User: The target is the B30.2/SPRY domain of the Drosophila melanogaster E3 ubiquitin-protein ligase TRIM9.

Target: NSAGEGEYSELIGLQTAEVAWFTFDPVLSGGAGSGLIFSKNNATVSVEGWEHRVALGSVGFSRGVHYWEFTIDNYTADTDPAFGVARIDVARNKMLGKDEKSFAMYIDRQRSWFQHNSIHERRVEGGITTGSTIGVLLDLERHTLSFLVNEMPQGSVAFRDLYGVFYPAVSINRGVTLTMHTAMDAPK

Starting minibinder: SRKYSASQYENAVDAIAKAVDRLEVKEENGEIKLNVTYEGKKLTVEQSDLDDFLDRFSRERPDVQLNQYDRVAEFAAKWLKEKAAQ

Computed backbone of the complex, before any changes:
Amino acid sequence: NSAGEGEYSELIGLQTAEVAWFTFDPVLSGGAGSGLIFSKNNATVSVEGWEHRVALGSVGFSRGVHYWEFTIDNYTADTDPAFGVARIDVARNKMLGKDEKSFAMYIDRQRSWFQHNSIHERRVEGGITTGSTIGVLLDLERHTLSFLVNEMPQGSVAFRDLYGVFYPAVSINRGVTLTMHTAMDAPK
Amino acid sequence: SRKYSASQYENAVDAIAKAVDRLEVKEENGEIKLNVTYEGKKLTVEQSDLDDFLDRFSRERPDVQLNQYDRVAEFAAKWLKEKAAQ
């Protein structure tokens, strides 16, 4: 049976047929000084400060189609969690999507925004509460990134021309607790 | 040269970003410049405009921290409306 490993993540392993299992990686996320609090075998992350902190997943993808989800376990301070992908050298102390090293959707109670390289584009879709889910679809065969909120697509394609190695990534600050769910089939 | 900290400017920019359709942040000659699309209209927010934003925000809403973006959003929307009407 599955041990949480998968066929989509060549970087972890040398797995035979199962969808990759991965977690947040505290070391890649900046280590003990980051202020990030990990729990539930590094599947869950929170932070207490107002400064944005980036957390990275344990696996970088260079090929294939990859899908993971987050559950918003807690959303109490109306801050702006961001979800997407990053290169390994992304700035850890900025909102995801601010630099050229990351591509993100950030979101609040009312709507979502797409952000890359400090270009912000407001969407009419989105909105979260405690209990909401976020899906992230990284298609490195078509070189695109897209998002779901509560299983509903946010537009069609958020970003194009994604080449190279990308890690699952979020940024959070006060009032947000996220749990990452991996080893999932891409939605149809 | 700068009247406020980098963090204060960043928080002001983030609050403005939520009130506009599109925003691009640039830095020219050590000064922040925003290219903004607000209600279909293009406008530019210069460093001196951000100083005005922060001056007025601190005066009118001393009870609110800038990183509480939903609480700042009403102020940012009003400020932008006045800016766009100039």

Every structure and every effect on binding discussed here comes from computation, not experiment.

Does the design with Q65->P and A73->F bind less or more avidly than the starting binder?

Model: Less avidly, by prediction. Binder loop residue Q65 grazes target W50, a contact proline gives up, while F73 in helix 3 newly rests against target R111. Proline may strain the loop, but the two effects cannot be separated. The starting binder remains the parent.

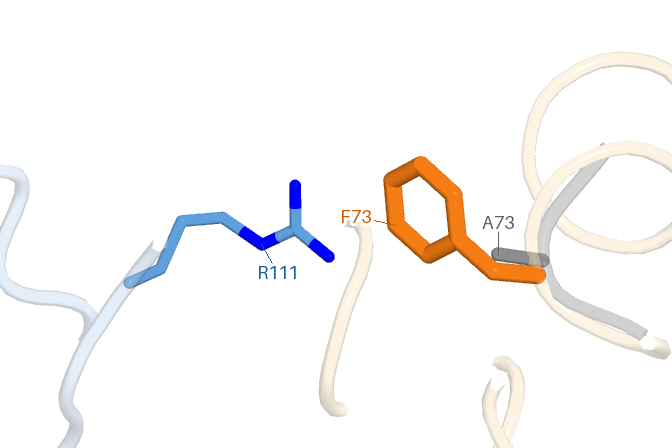
A73->F beside target R111, with the old side chain gray, the new one orange and target residues blue. These views use one predicted model apiece and draw its polar contacts as dashes; the text follows the consensus of the predictions, so the two can differ.

User: Rate E10->H, V20->Q and D21->Q together: helps, hurts, or neutral?

Model: Hurts badly in the model, which finds no reliable binding arrangement. The parent's E10 and V20 only brush the target, but its D21, in strand 1, holds target R122 through a backbone hydrogen bond and a salt bridge. Losing that negative charge is a plausible cause.

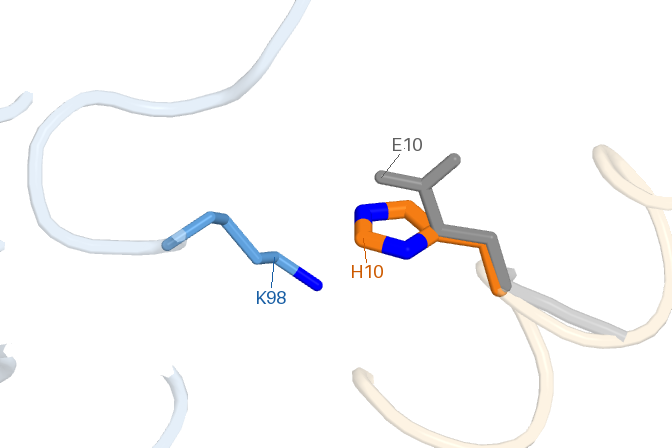
E10->H near target K98, with the variant laid onto the parent's pose.

User: After D14->A, K18->R and D70->S, does the binder attach better?

Model: No, it is predicted to attach far less well, and its placement is uncertain. In the parent's helix 1, D14 pairs with target K98, while K18 bridges target D80 and D108 and lies against W113. Alanine removes one charge pair, and arginine may fit the lysine site poorly. Any effect of replacing binder D70, beside target D78, is obscured.

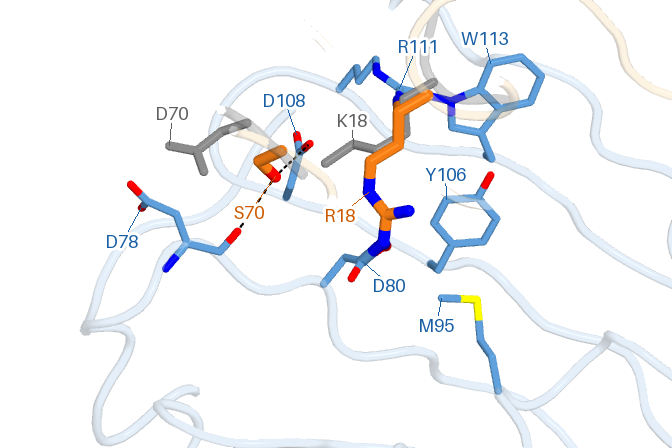
K18->R and D70->S with target D78, D80, D108 and W113.

User: If we introduce E10->Y, A19->W and Y69->L, should we expect improvement?

Model: No, expect a steep decline. Neither new aromatic finds a firm contact, and L69 only skims target D80, where tyrosine packs. Binder K18 gains a hydrogen bond to target R111, but binder A17 and V25 lose hold of target H120 and S118, respectively, suggesting that the disturbance spreads.

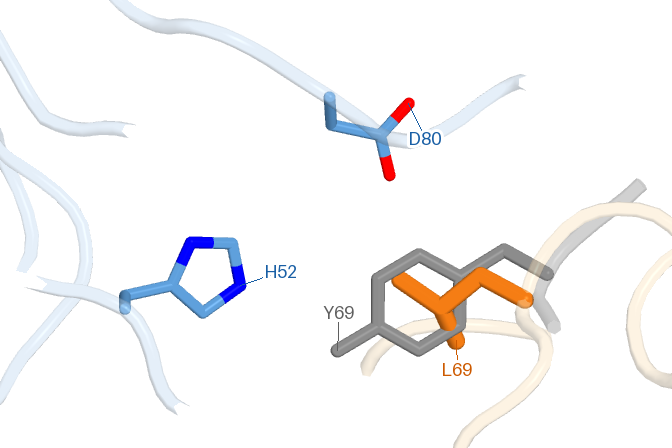
Y69->L near target H52 and D80.

User: How do D14->G, L23->K and D70->F change affinity?

Model: They probably lower it sharply, with no dependable complex predicted. Glycine removes the salt bridge to target K98 and may destabilize helix 1. Lysine puts a charge where binder L23 lies against target H120, and phenylalanine adds hydrophobic bulk by target D78. Any of these could contribute.

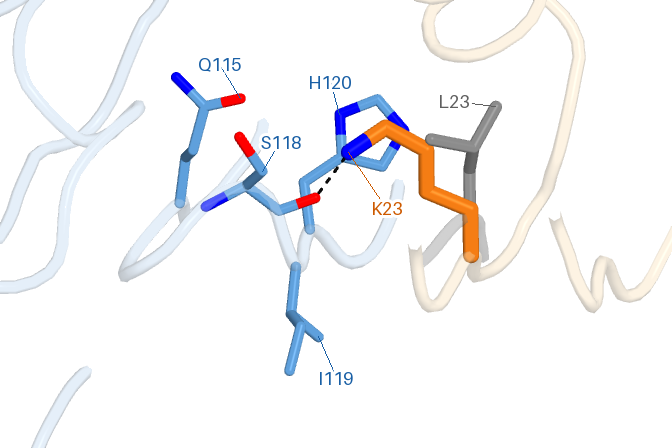
L23->K near target S118, I119 and H120.

User: Does the design with A17->L, V20->D and D21->N bind less or more avidly than the parent?

Model: Far less avidly, the prediction says, and its position on the target is unresolved. Binder A17 sits against target H120, where leucine may be too large. Asparagine at 21, like glutamine earlier, cannot form the salt bridge to target R122, and an aspartate next door does not rescue this design.

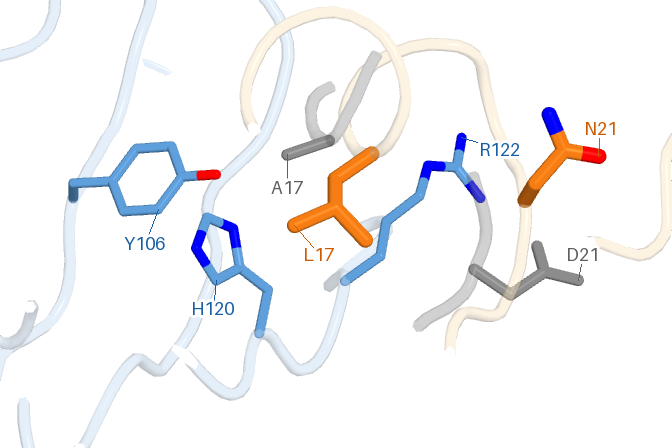
D21->N and A17->L with target Y106, H120 and R122.

User: Rate D14->F with A17->G: helps, hurts, or neutral?

Model: Hurts, as computed. Binder F14 trades the salt bridge with target K98 for packing against M95, Y106 and H120. Binder G17 keeps only faint contacts, and V25 lets go of target S118. The added hydrophobic contact apparently fails to cover these losses.

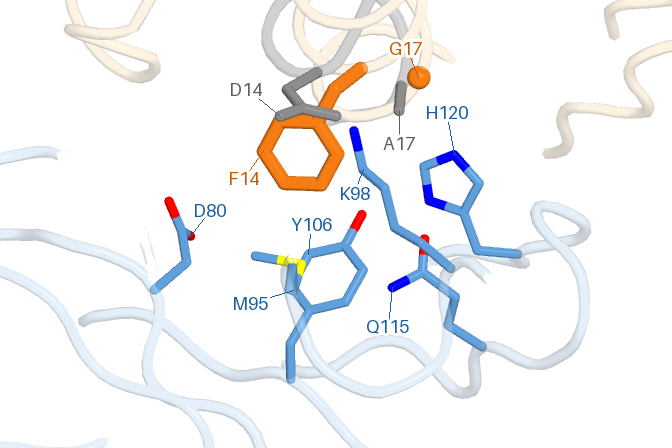
D14->F and A17->G with target M95, K98, Y106 and H120.

User: After K18->Y, V20->Y and N67->L, does the binder attach better?

Model: No, modelled attachment is much poorer, with no trustworthy docking. Tyrosine cannot supply the positive charge that binder K18 offers target D80 and D108. That is a likely problem, although the mutations near target R122 and W50 may add to it.

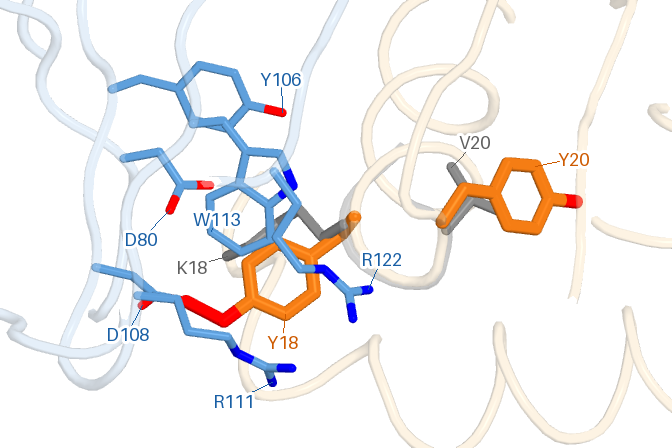
K18->Y and V20->Y with target D80, D108, W113 and R122.

User: Should we expect improvement from K18->Y, R22->G and Y69->N?

Model: No, expect a large decline, again without a settled pose. Besides losing the lysine, the binder gives up the ring that rests on target D80, and glycine may loosen strand 1. The shared K18->Y is suspect, but neither design isolates it.

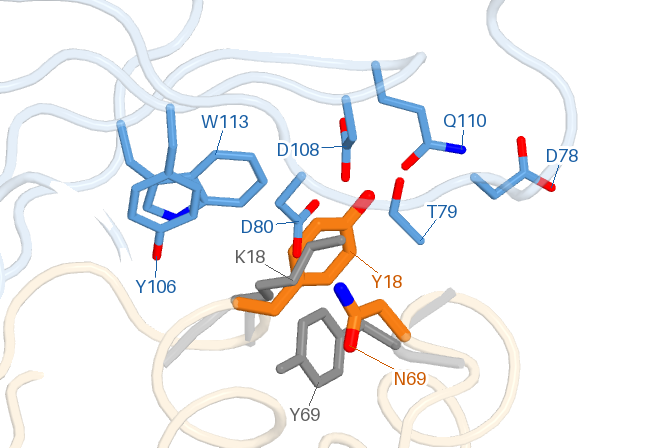
K18->Y and Y69->N near target D80, D108 and W113, with the variant laid onto the parent's pose.

User: How do E10->D, V20->I and E24->D change affinity?

Model: They are predicted to lower it greatly. Binder positions 10 and 20 contribute little contact before or after. The shorter D24 only grazes target I119, where glutamate packs, and binder V25 loses its backbone hydrogen bond to target S118. Even conservative mutations seem able to fray this strand pairing.

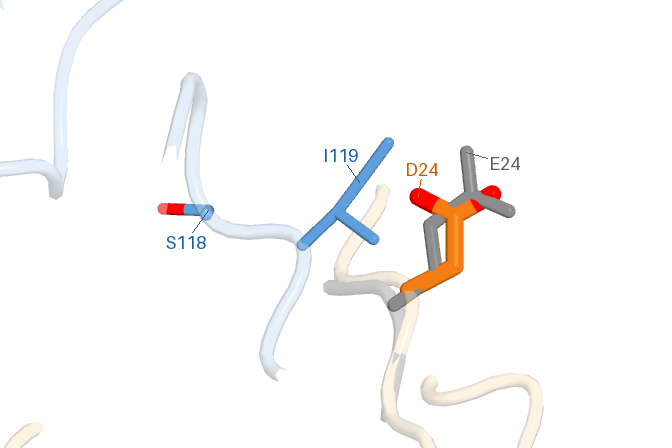
E24->D beside target S118 and I119.

User: Does the design with L54->I, N67->Y and D70->S bind less or more avidly?

Model: More avidly, by prediction, so it becomes the parent. Binder D70 sits close to the likewise negative target D78, and serine probably relieves that repulsion. Y67 keeps the contact with target W50, now offering an aromatic ring. Position 54, in helix 2, has no steady target contact. No single mutation can be credited, though D70->S is evidently tolerable here.

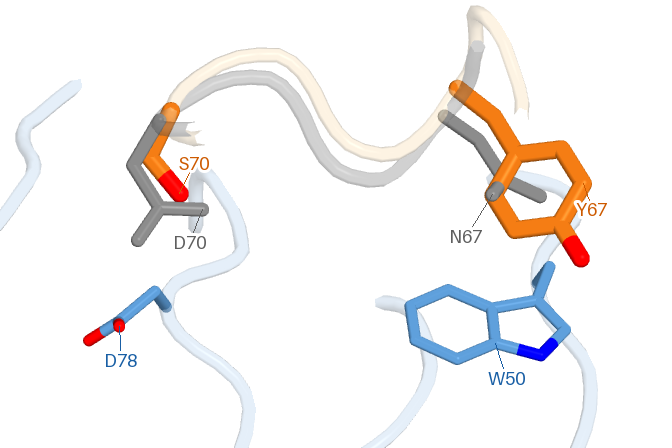
D70->S and N67->Y with target D78 and W50.

User: Rate E10->K with K18->Q on this parent: helps, hurts, or neutral?

Model: Hurts severely in the model, which cannot place the binder with confidence. This parent's E10 forms a salt bridge with target K94, so lysine there would face a like charge. Glutamine at 18 also forfeits the charge pairing with target D80 and D108.

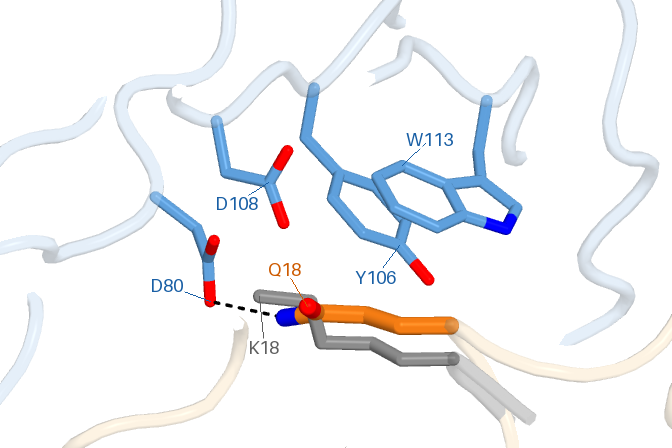
K18->Q with target D80, Y106, D108 and W113.

User: After R22->T, L23->N and Y69->Q, does the binder attach better?

Model: No, predicted attachment is about as before, and the parent stays. The binder shifts, losing the contacts of its residues 17 and 23 with target H120, a backbone bond to target R122 and the salt bridge to target K94. In exchange, binder Q69 bonds to the backbone of target D78, binder Q65 meets target W50, and binder Y67 reaches target E51 and H52. Gains and losses appear to cancel.

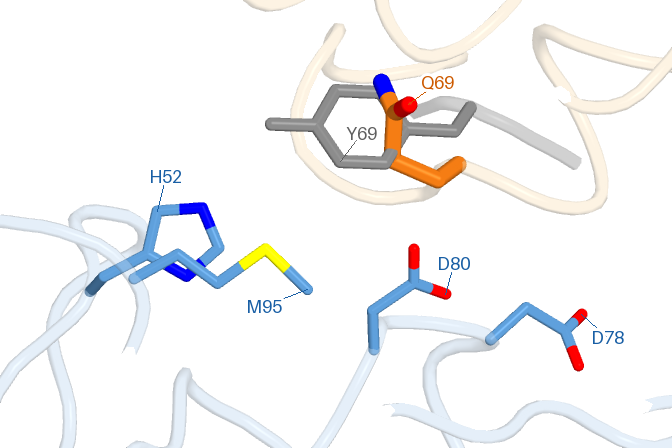
Y69->Q with target H52, D78, D80 and M95.

User: If we introduce E46->T and R71->K, should we expect improvement?

Model: Yes, improvement is expected, and both mutations carry forward. Neither binder position, in strand 3 and helix 3 respectively, steadily touches the target before or after, so their contacts do not explain the gain.

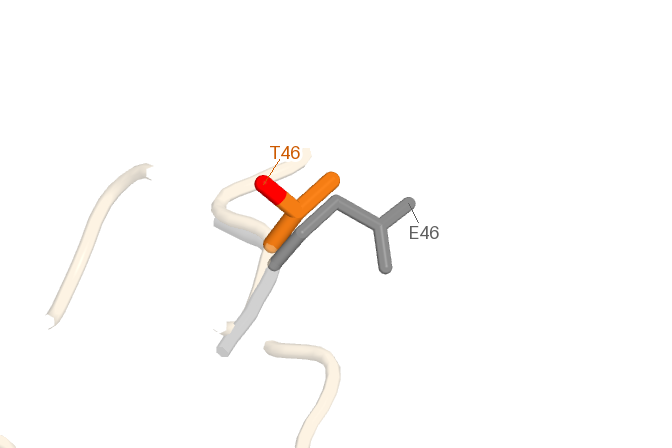
E46->T, with no target residue close enough to draw.

User: How do S7->R, V25->D and Q65->G change affinity?

Model: The computed affinity falls steeply, despite new salt bridges from binder R7 to target E51 and binder R22 to target E121. R7 also approaches the positive target R53, and D25 keeps its backbone bond to target S118 but loses valine's packing. Those costs, perhaps with a looser loop at G65, may outweigh the gains.

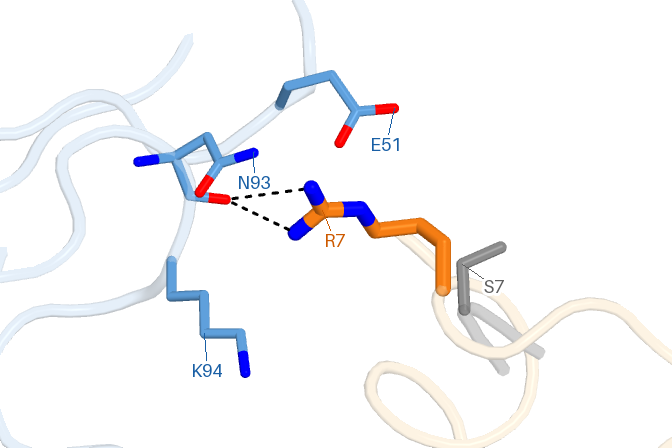
S7->R near target E51, N93 and K94.

User: Which design is best overall?

Model: The one carrying E46->T, L54->I, N67->Y, D70->S and R71->K. It is predicted to bind far better than the starting binder, with a confidently modelled interface.

Final sequence: SRKYSASQYENAVDAIAKAVDRLEVKEENGEIKLNVTYEGKKLTVTQSDLDDFIDRFSRERPDVQLYQYSKVAEFAAKWLKEKAAQ

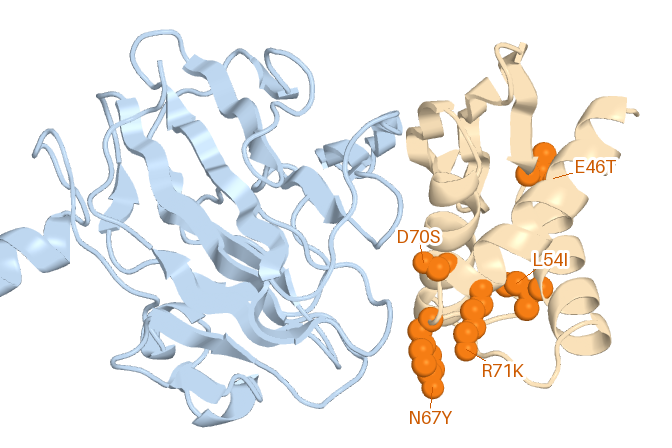
The final complex, with the target pale blue, the binder pale orange and side chains that differ from the start as orange spheres.

User: What does this target want from a binder?

Model: The predictions favor a helix with matched charges: binder K18 between target D80 and D108 and against W113, with acidic E10 and D14 facing target K94 and K98. The binder's small A17 fits against target H120. They also favor a strand whose backbone pairs D21, L23 and V25 with target R122, H120 and S118. Binder D21 adds a salt bridge, and E24 rests on target I119, although a shifted pose can trade some strand contacts for others.

Elsewhere, the favored binder has tyrosine 67 against target W50, tyrosine 69 hydrogen-bonded to target H52, and a small, neutral serine 70 beside target D78.

Because the mutations come in groups, these preferences are inferences. The predictions argue against replacing binder D14, K18 or D21, weakening V25's hold on target S118, placing like charges together, or exchanging a salt bridge for hydrophobic bulk.